# Mutating a nanobody against an archaeal Alba-like protein

The target was the DNA/RNA-binding protein Alba-like domain-containing protein from Archaea.

Target sequence: MQFTTQNAPEVMIKARGKFIARAVDVAEVASKRFLENNVEVKNLKIDSEEFENKEGKKVRVSTIEITLAKK

Starting nanobody, numbered sequentially along the chain: QWQLVESGGGLVQAGGSLRLSCTASGFTSPMILTGWYRQTAGNEREWVAFIFYNGAANYADSVKGRFTISRDNAKNTVYLQMNSLKPEDTAVYYCATIAFVGGPADDYWGQGTPVTVSS

This is the structural model for those sequences.
């Protein structure tokens, strides 16, 4: 999982492949319980990326970008 | 198993400073998103500040410019530097974090550290 600051007060969570579930978990706990009065999921982007693995093979993985914004 | 240990609370005069610490152990992940909340008797908990693992931070309007949240990832610790303290800042301060302990992400809460600001 990666976190980036776009424009204050927004934070983007990026995840690929098997880490997508973890990114969704974090965003849901943040927006629904932990910071429910202060943070919301503003945007979701679902995509894919290709890269070469250690063995030189092309692999496609799913990606997600979750934007959390201060209310 | 897991622990969040708050420290640094105490009694201080108005205008003074305190630094709270929150140290995590027993989690299978870092502290992903960590916040400080405070509560006075008879009132609901009030959010104070939060910080992401990458250092991005946000503050409640009531503490902006006076409080700073920071983290030391090597020590698994999040700090709240509280400057220019006012009697209104008197509360029990709670550290809380989103982390993993082998299952889905969840929020975990410390036991609280009292802060008293005298006039």
């Amino acid at each position: 999982m990666q976190f980036t600051t776009q424009n204050a007060p927004e934070v983007m969570i990026k995840a690929r492949g098997k880490f997508i579930a973890r990114a969704v978990d974090v965003a849901e706990v943040a927006s629904k319980r932990f910071l429910e009065n202060n943070v919301e999921v503003k945007n979701l982007k679902i995509d894919s990326e290709e890269f070469e693995n250690k063995e030189g093979k092309k692999v496609r993985v799913s990606t997600i970008e979750i934007t959390l914004a201060k209310k | 198993q897991w622990q969040l240990v708050e420290s640094g609370g105490g009694l201080v005069q108005a205008g003074g400073s305190l630094r709270l610490s929150c140290t995590a152990s027993g989690f299978t992940s870092p502290m992903i998103l960590t916040g400080w909340y405070r509560q006075t008797a008879g009132n609901e908990r009030e959010w104070v500040a939060f910080i992401f693992y990458n250092g991005a931070a946000n503050y409640a309007d009531s503490v902006k410019g006076r409080f700073t949240i920071s983290r030391d990832n090597a020590k698994n610790t999040v700090y709240l530097q509280m400057n220019s303290l006012k009697p209104e800042d008197t509360a029990v301060y709670y550290c809380a974090t989103i982390a993993f302990v082998g299952g889905p992400a969840d929020d975990y809460w410390g036991q609280g550290t009292p802060v008293t600001v005298s006039s």

All structures and outcomes came from computing and comparing predicted complexes, and none was measured.

## N54D/G102P/D107E

In mutant N54D/G102P/D107E, predicted target binding was diminished. Binder D54 lost the hydrogen bond to the backbone of target F3, while position 102 had no stable contact before or after. E107 kept the salt bridge to target R33 but left V29 and F34, and binder W109 also lost F34. Either set of losses could have been responsible, and the starting design remained the parent.

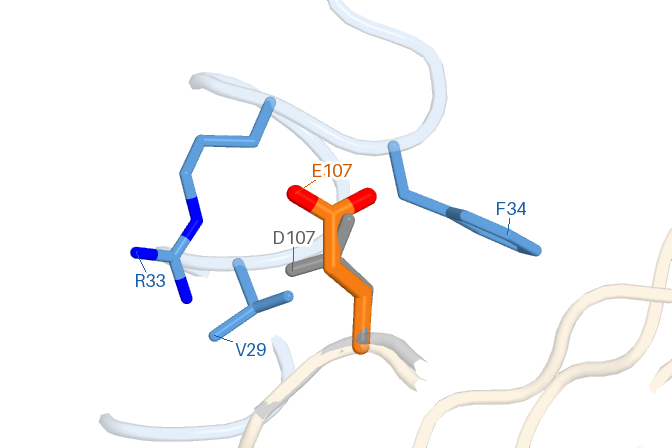
D107E beside target V29, R33 and F34, with the old side chain gray, the new one orange and target residues blue. Dashes in these pictures mark polar contacts in a single prediction; the text counts only contacts that most of the models share.

## G35T/A105R

With G35T/A105R applied, binding was predicted to fall. Binder G35 had only grazed target F34, while A105 had sat against D25 and V26 on the target helix. Larger side chains may not have fitted, but the mutant could not be placed reliably enough to tell.

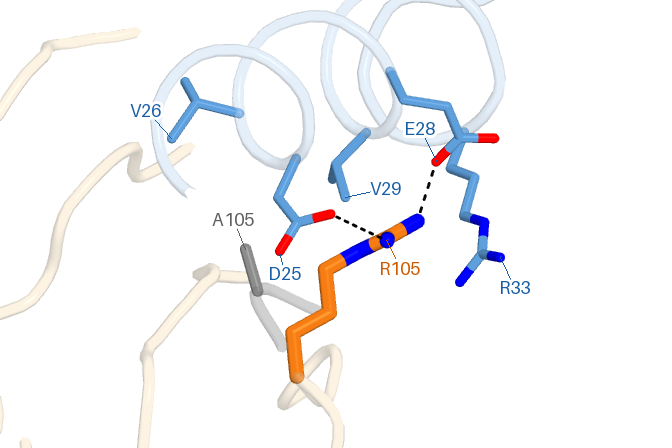
A105R with target D25, V26, E28, V29 and R33.

## D107L

Carrying D107L, the binder formed a stronger predicted interaction than the parent did, and became the new parent. In CDR3, aspartate had touched target V29 and F34 and paired with R33, whereas leucine kept only F34. Binder L33 gained target A30, while F52 lost target F3 and W109 lost F34. A nonpolar side chain probably suited the F34 ring better than a carboxylate, especially with binder D106 already pairing with R33.

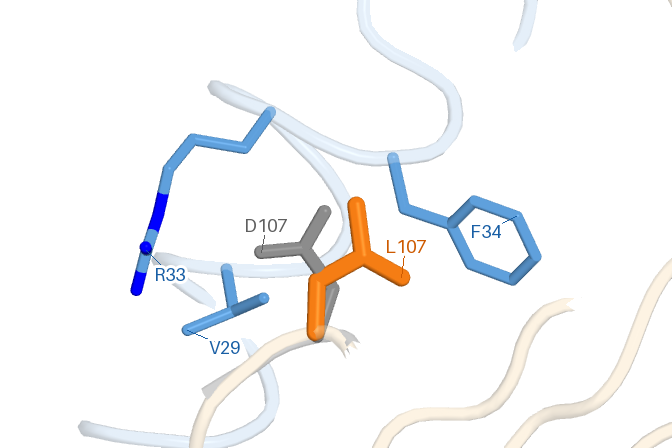
D107L with target V29, R33 and F34.

## F50L

For F50L, the computed binding verdict was unfavorable. The CDR2 phenylalanine had spanned target L35 and V39, but leucine reached only L35. Covering this hydrophobic patch apparently took the larger ring.

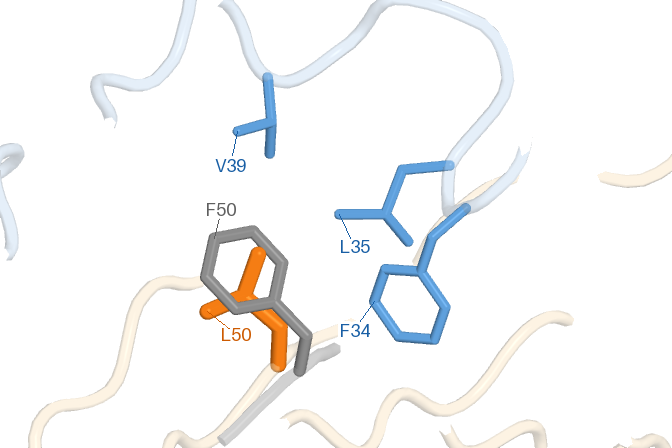
F50L with target F34, L35 and V39.

## F50L/I98K

Mutant F50L/I98K showed greatly diminished predicted binding, and its position on the target was uncertain. In CDR3, I98 had nestled among target V26, V29, A30 and F34. Since F50L alone had cost less, the extra damage plausibly came from putting a charge into that nonpolar cluster.

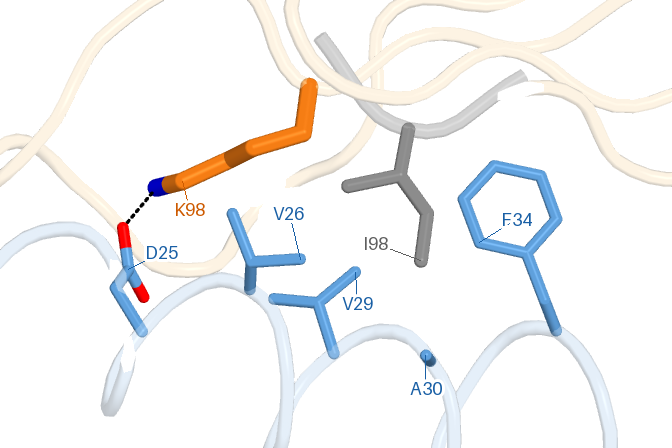
I98K with target D25, V26, V29, A30 and F34.

## I32E/F52Y/Y53V

With I32E/F52Y/Y53V applied, modelled binding was enhanced, and all three mutations were carried forward. In CDR1, E32 kept target F3 and V26 and added M1. In CDR2, Y52 kept target V11 and L68 and regained F3, which V53 touched just as Y53 had. Fuller coverage of the target's N-terminal segment may have helped, though no single mutation could be credited.

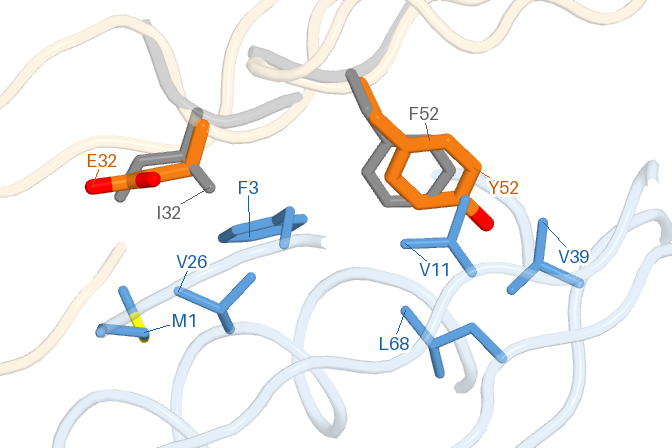
F52Y and I32E with target M1, F3, V11, V26, V39 and L68.

## E32I/Y52F/P104Y

Carrying E32I/Y52F/P104Y, the binder was predicted to interact far more weakly than the parent. The two reversions gave up target M1 at position 32 and target F3 at position 52. Binder Y104 found no lasting contact, and neighboring A105 lost target V26 and its backbone hydrogen bond to D25. Removing the proline may therefore have also unsettled CDR3.

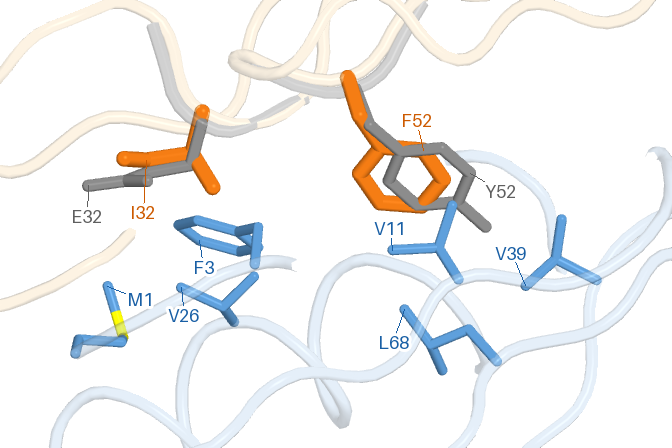
Y52F and E32I with target M1, F3, V11, V26, V39 and L68.

## Y52W/F100Y

The predicted verdict on Y52W/F100Y was unfavorable. Binder W52 kept target V11 and L68 but lost F3, and Y100 traded target V26 for a hydrogen bond to the R22 backbone. Contacts from binder E32, N58 and A105 also dropped away, so the cause was hard to localize.

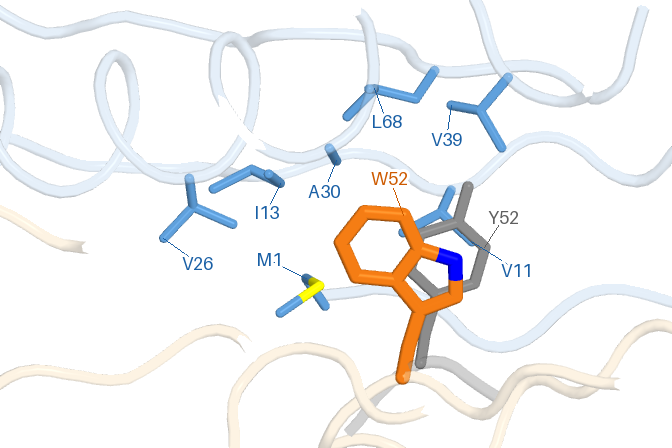
Y52W with target M1, V11, I13, V26, A30, V39 and L68.

## Y52W/N58I

In mutant Y52W/N58I, computed binding was diminished. This time W52 retained all the tyrosine's partners, but I58 left target K70, and binder E32 lost target M1 and F3. New hydrogen bonds from binder W47 and N54 did not compensate. E32 lost M1 in both tryptophan mutants, suggesting that the bulkier ring disturbed its surroundings.

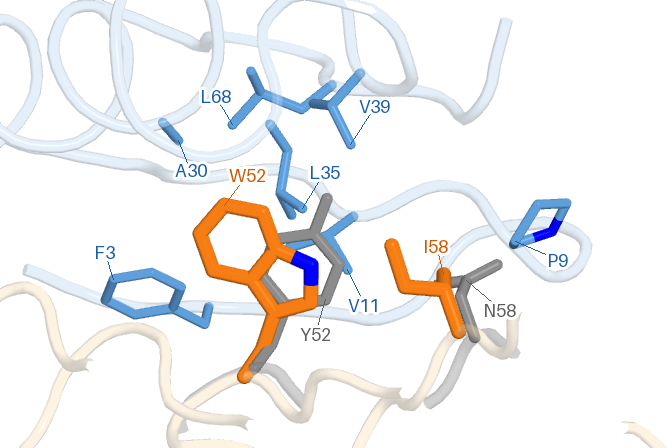
Y52W and N58I with target F3, P9, V11, A30, L35, V39 and L68.

## T34W/F100Y/A105L

With T34W/F100Y/A105L applied, expected binding fell sharply. Binder W34 merely brushed target F34, as threonine had. L105 added target V29, but Y100 lost V26, and farther away binder E32 lost target M1 and F3 while W47 lost K70. Enlarging three side chains may have shifted the whole fit.

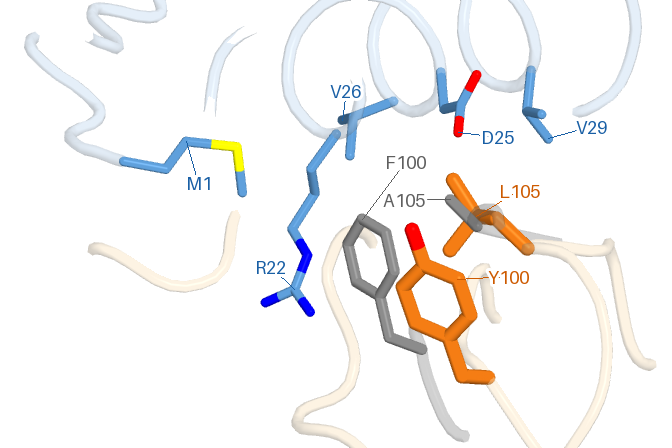
A105L and F100Y with target M1, R22, D25, V26 and V29.

## F100Y/D106L/L107D

Carrying F100Y/D106L/L107D, the binder formed a much weaker modelled interaction than the parent. The salt bridge to target R33 moved from binder position 106 to 107, which no longer touched target F34. L106 made only glancing contacts, and Y100 again lost target V26. The acid and the leucine did not seem interchangeable, although F100Y clouded the comparison.

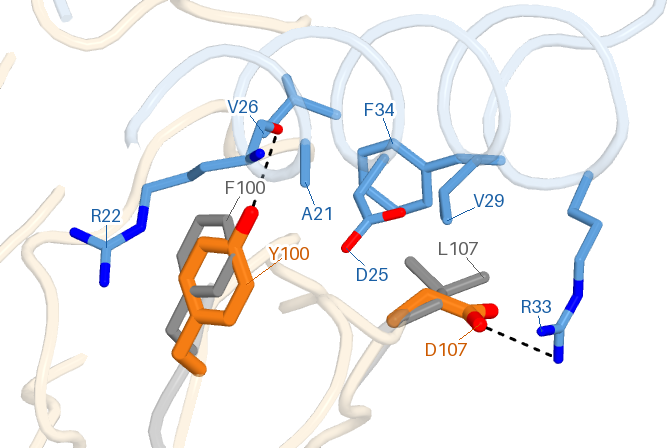
F100Y and L107D with target A21, R22, D25, V26, V29, R33 and F34.

## V53I/D106L

For V53I/D106L, the binding prediction was unfavorable. Binder I53 lay against target F3 as valine had, while L106 gave up the salt bridge to target R33 and only skimmed V29. The missing charge pair was the likelier cause.

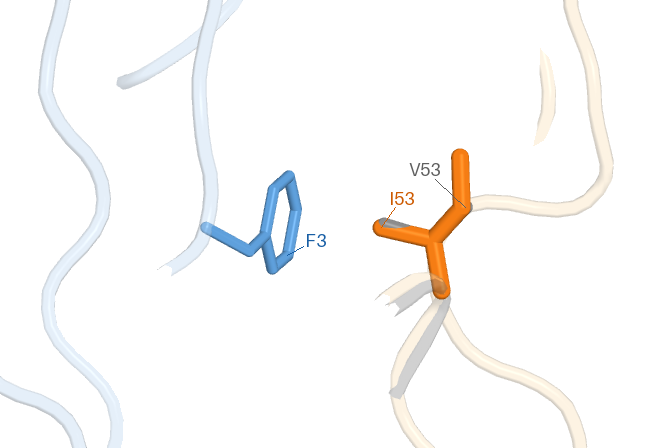
V53I with target F3.

## Y52F/N58S/L107E

Mutant Y52F/N58S/L107E had greatly diminished predicted binding. Binder F52 lost target F3, S58 scarcely reached K70, and E107 left F34 to rest against R33 without a salt bridge. This fitted a preference for tyrosine at 52 and leucine at 107, without separating their effects.

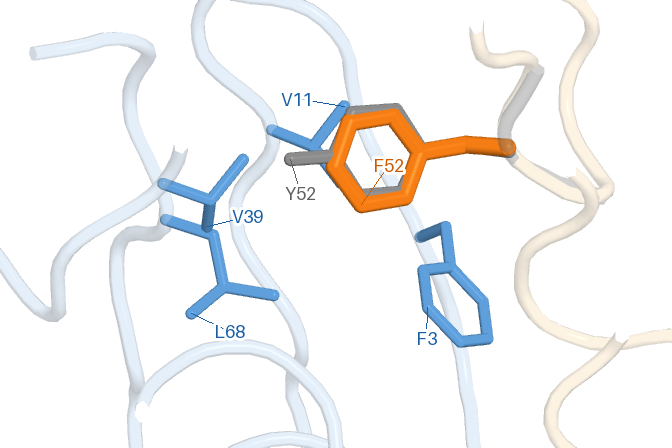
Y52F with target F3, V11, V39 and L68.

## N54V/F100Y

With N54V/F100Y applied, computed binding was reduced. In CDR2, V54 still touched target F3 but lacked asparagine's hydrogen bond to T5. Binder Y100 kept target R22 and lost V26. Either mutation could have contributed.

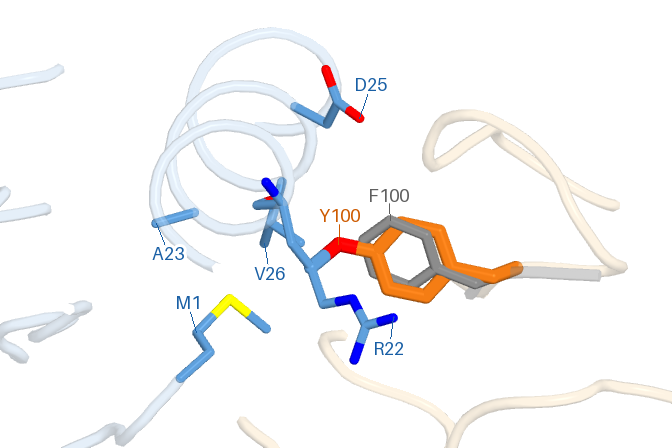
F100Y with target M1, R22, A23, D25 and V26.

## T34D/F50V/L107Y

Carrying T34D/F50V/L107Y, the binder was expected to hold the target far more weakly than the parent. Binder D34 placed a charge near target F34, V50 lost V39, and other binder residues lost contacts with target F3, L35 and L68. Y107 spread across target V29, R33 and F34, and salt bridges appeared to R22 and K70, but these apparently could not replace the lost hydrophobic packing.

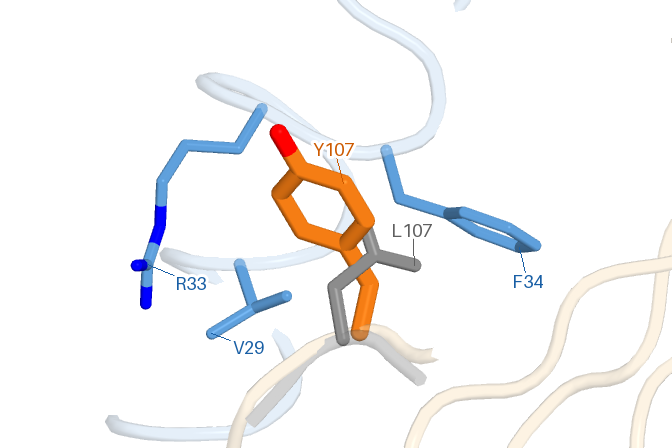
L107Y with target V29, R33 and F34.

## F100Y

For F100Y alone, the modelled verdict was unfavorable. The CDR3 tyrosine stayed against target R22 and hydrogen-bonded to its backbone, but lost V26. The new bond may not have repaid the cost of accommodating the hydroxyl and stripping away its water.

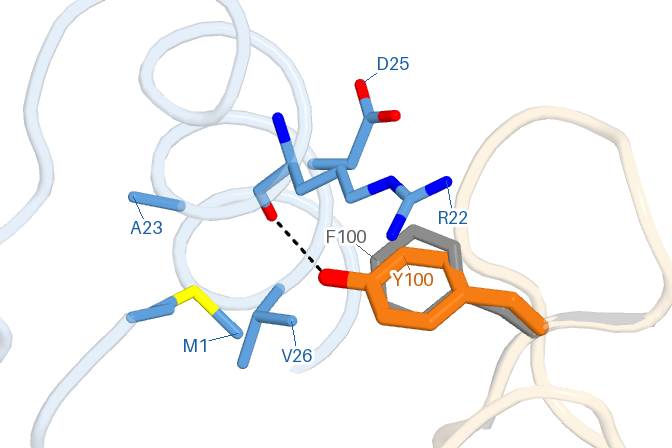
F100Y with target M1, R22, A23, D25 and V26.

## A105F

In mutant A105F, predicted binding dropped steeply. The phenylalanine kept alanine's contacts with target D25 and V26 and added R22, but binder F100 lost both R22 and V26. The new ring seemed to displace its own CDR3 neighbor.

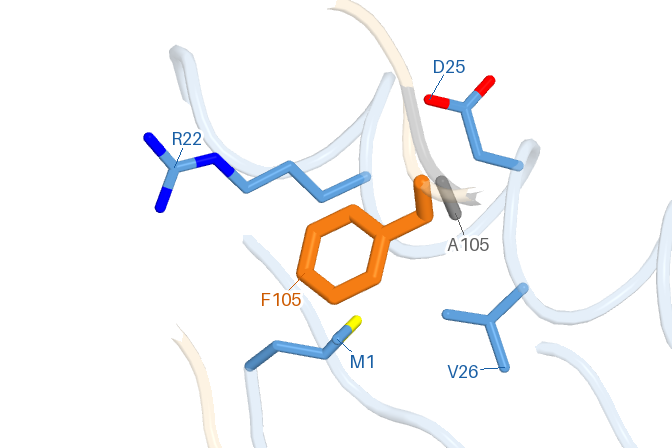
A105F with target M1, R22, D25 and V26.

## A105L

With A105L applied, modelled binding was greatly reduced. Leucine reached target V29 but lost the backbone hydrogen bond to D25, and binder F100 came off target V26. Together with the phenylalanine and arginine mutants, this suggested that position 105 had to stay small for CDR3 to seat against the helix.

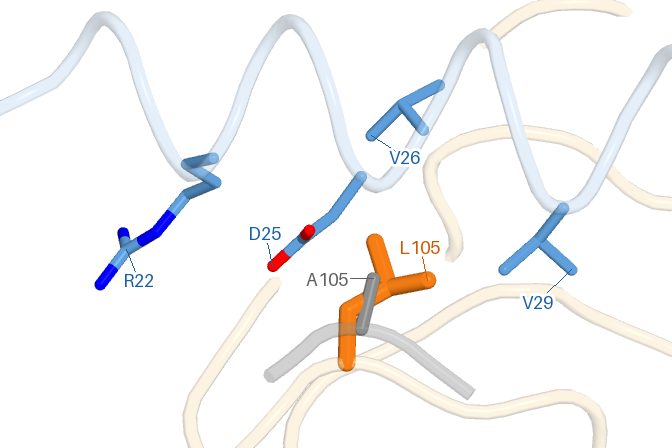
A105L with target R22, D25, V26 and V29.

## N58S/F100V

Carrying N58S/F100V, the binder formed a stronger predicted interaction than the parent, and both mutations were kept. Binder S58 retained target K70 and added P9, and N54 regained its hydrogen bond to the target F3 backbone. V100 touched only target R22, and A105 also lost V26, so losing V26 could not by itself explain the earlier setbacks. Smaller side chains may have let CDR2 settle better, but the contacts did not reveal which mutation mattered.

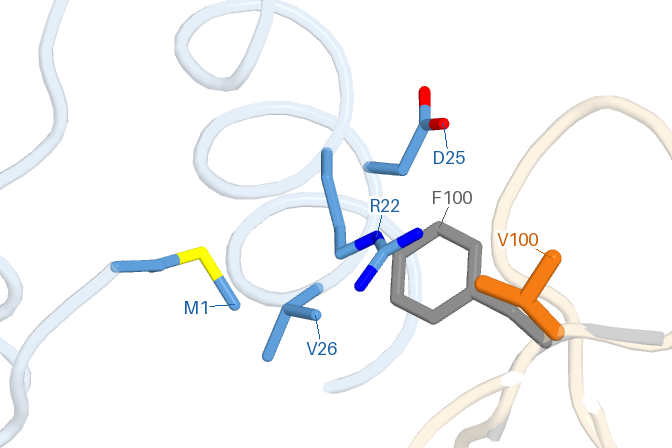
F100V with target M1, R22, D25 and V26.

## The final design and what the predictions favored

The best design carried I32E/F52Y/Y53V/N58S/F100V/D107L. It was predicted to bind far better than the start, with a confidently modelled interface.

Final sequence: QWQLVESGGGLVQAGGSLRLSCTASGFTSPMELTGWYRQTAGNEREWVAFIYVNGAASYADSVKGRFTISRDNAKNTVYLQMNSLKPEDTAVYYCATIAVVGGPADLYWGQGTPVTVSS

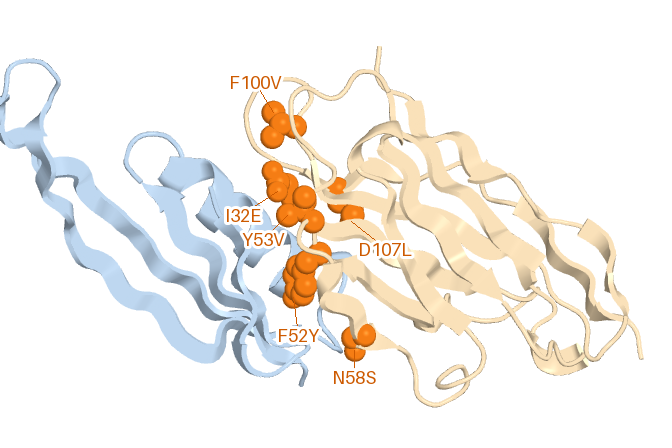
The final complex, with the target pale blue, the binder pale orange and side chains that differ from the start as orange spheres.

The predictions favored a hydrophobic surround for target F34, supplied by binder L33, Y37, A96, I98, L107 and W109, with I98 also covering target V26, V29 and A30. Along the same helix, they favored an acid at binder 106 for target R33 and a small alanine at 105, whose backbone bonded to target D25.

Beside the helix, they favored aromatic side chains: binder F50 on target L35 and V39, alongside the unmutated W47, and Y52 across target F3, V11 and L68. Binder E32, V53 and N54 completed the cover of the target's N-terminal segment, while compact S58 and V100 met target P9 and R22, respectively. Of the retained mutations, only D107L was shown to help on its own.

The predictions argued against bulk at binder 105, a smaller side chain at 50 and tyrosine at 100. On evidence from combined mutations, they also disfavored lysine at 98, tryptophan at 52 and removing the acid at 106. At 107 they preferred leucine to an acid, even at the price of a salt bridge.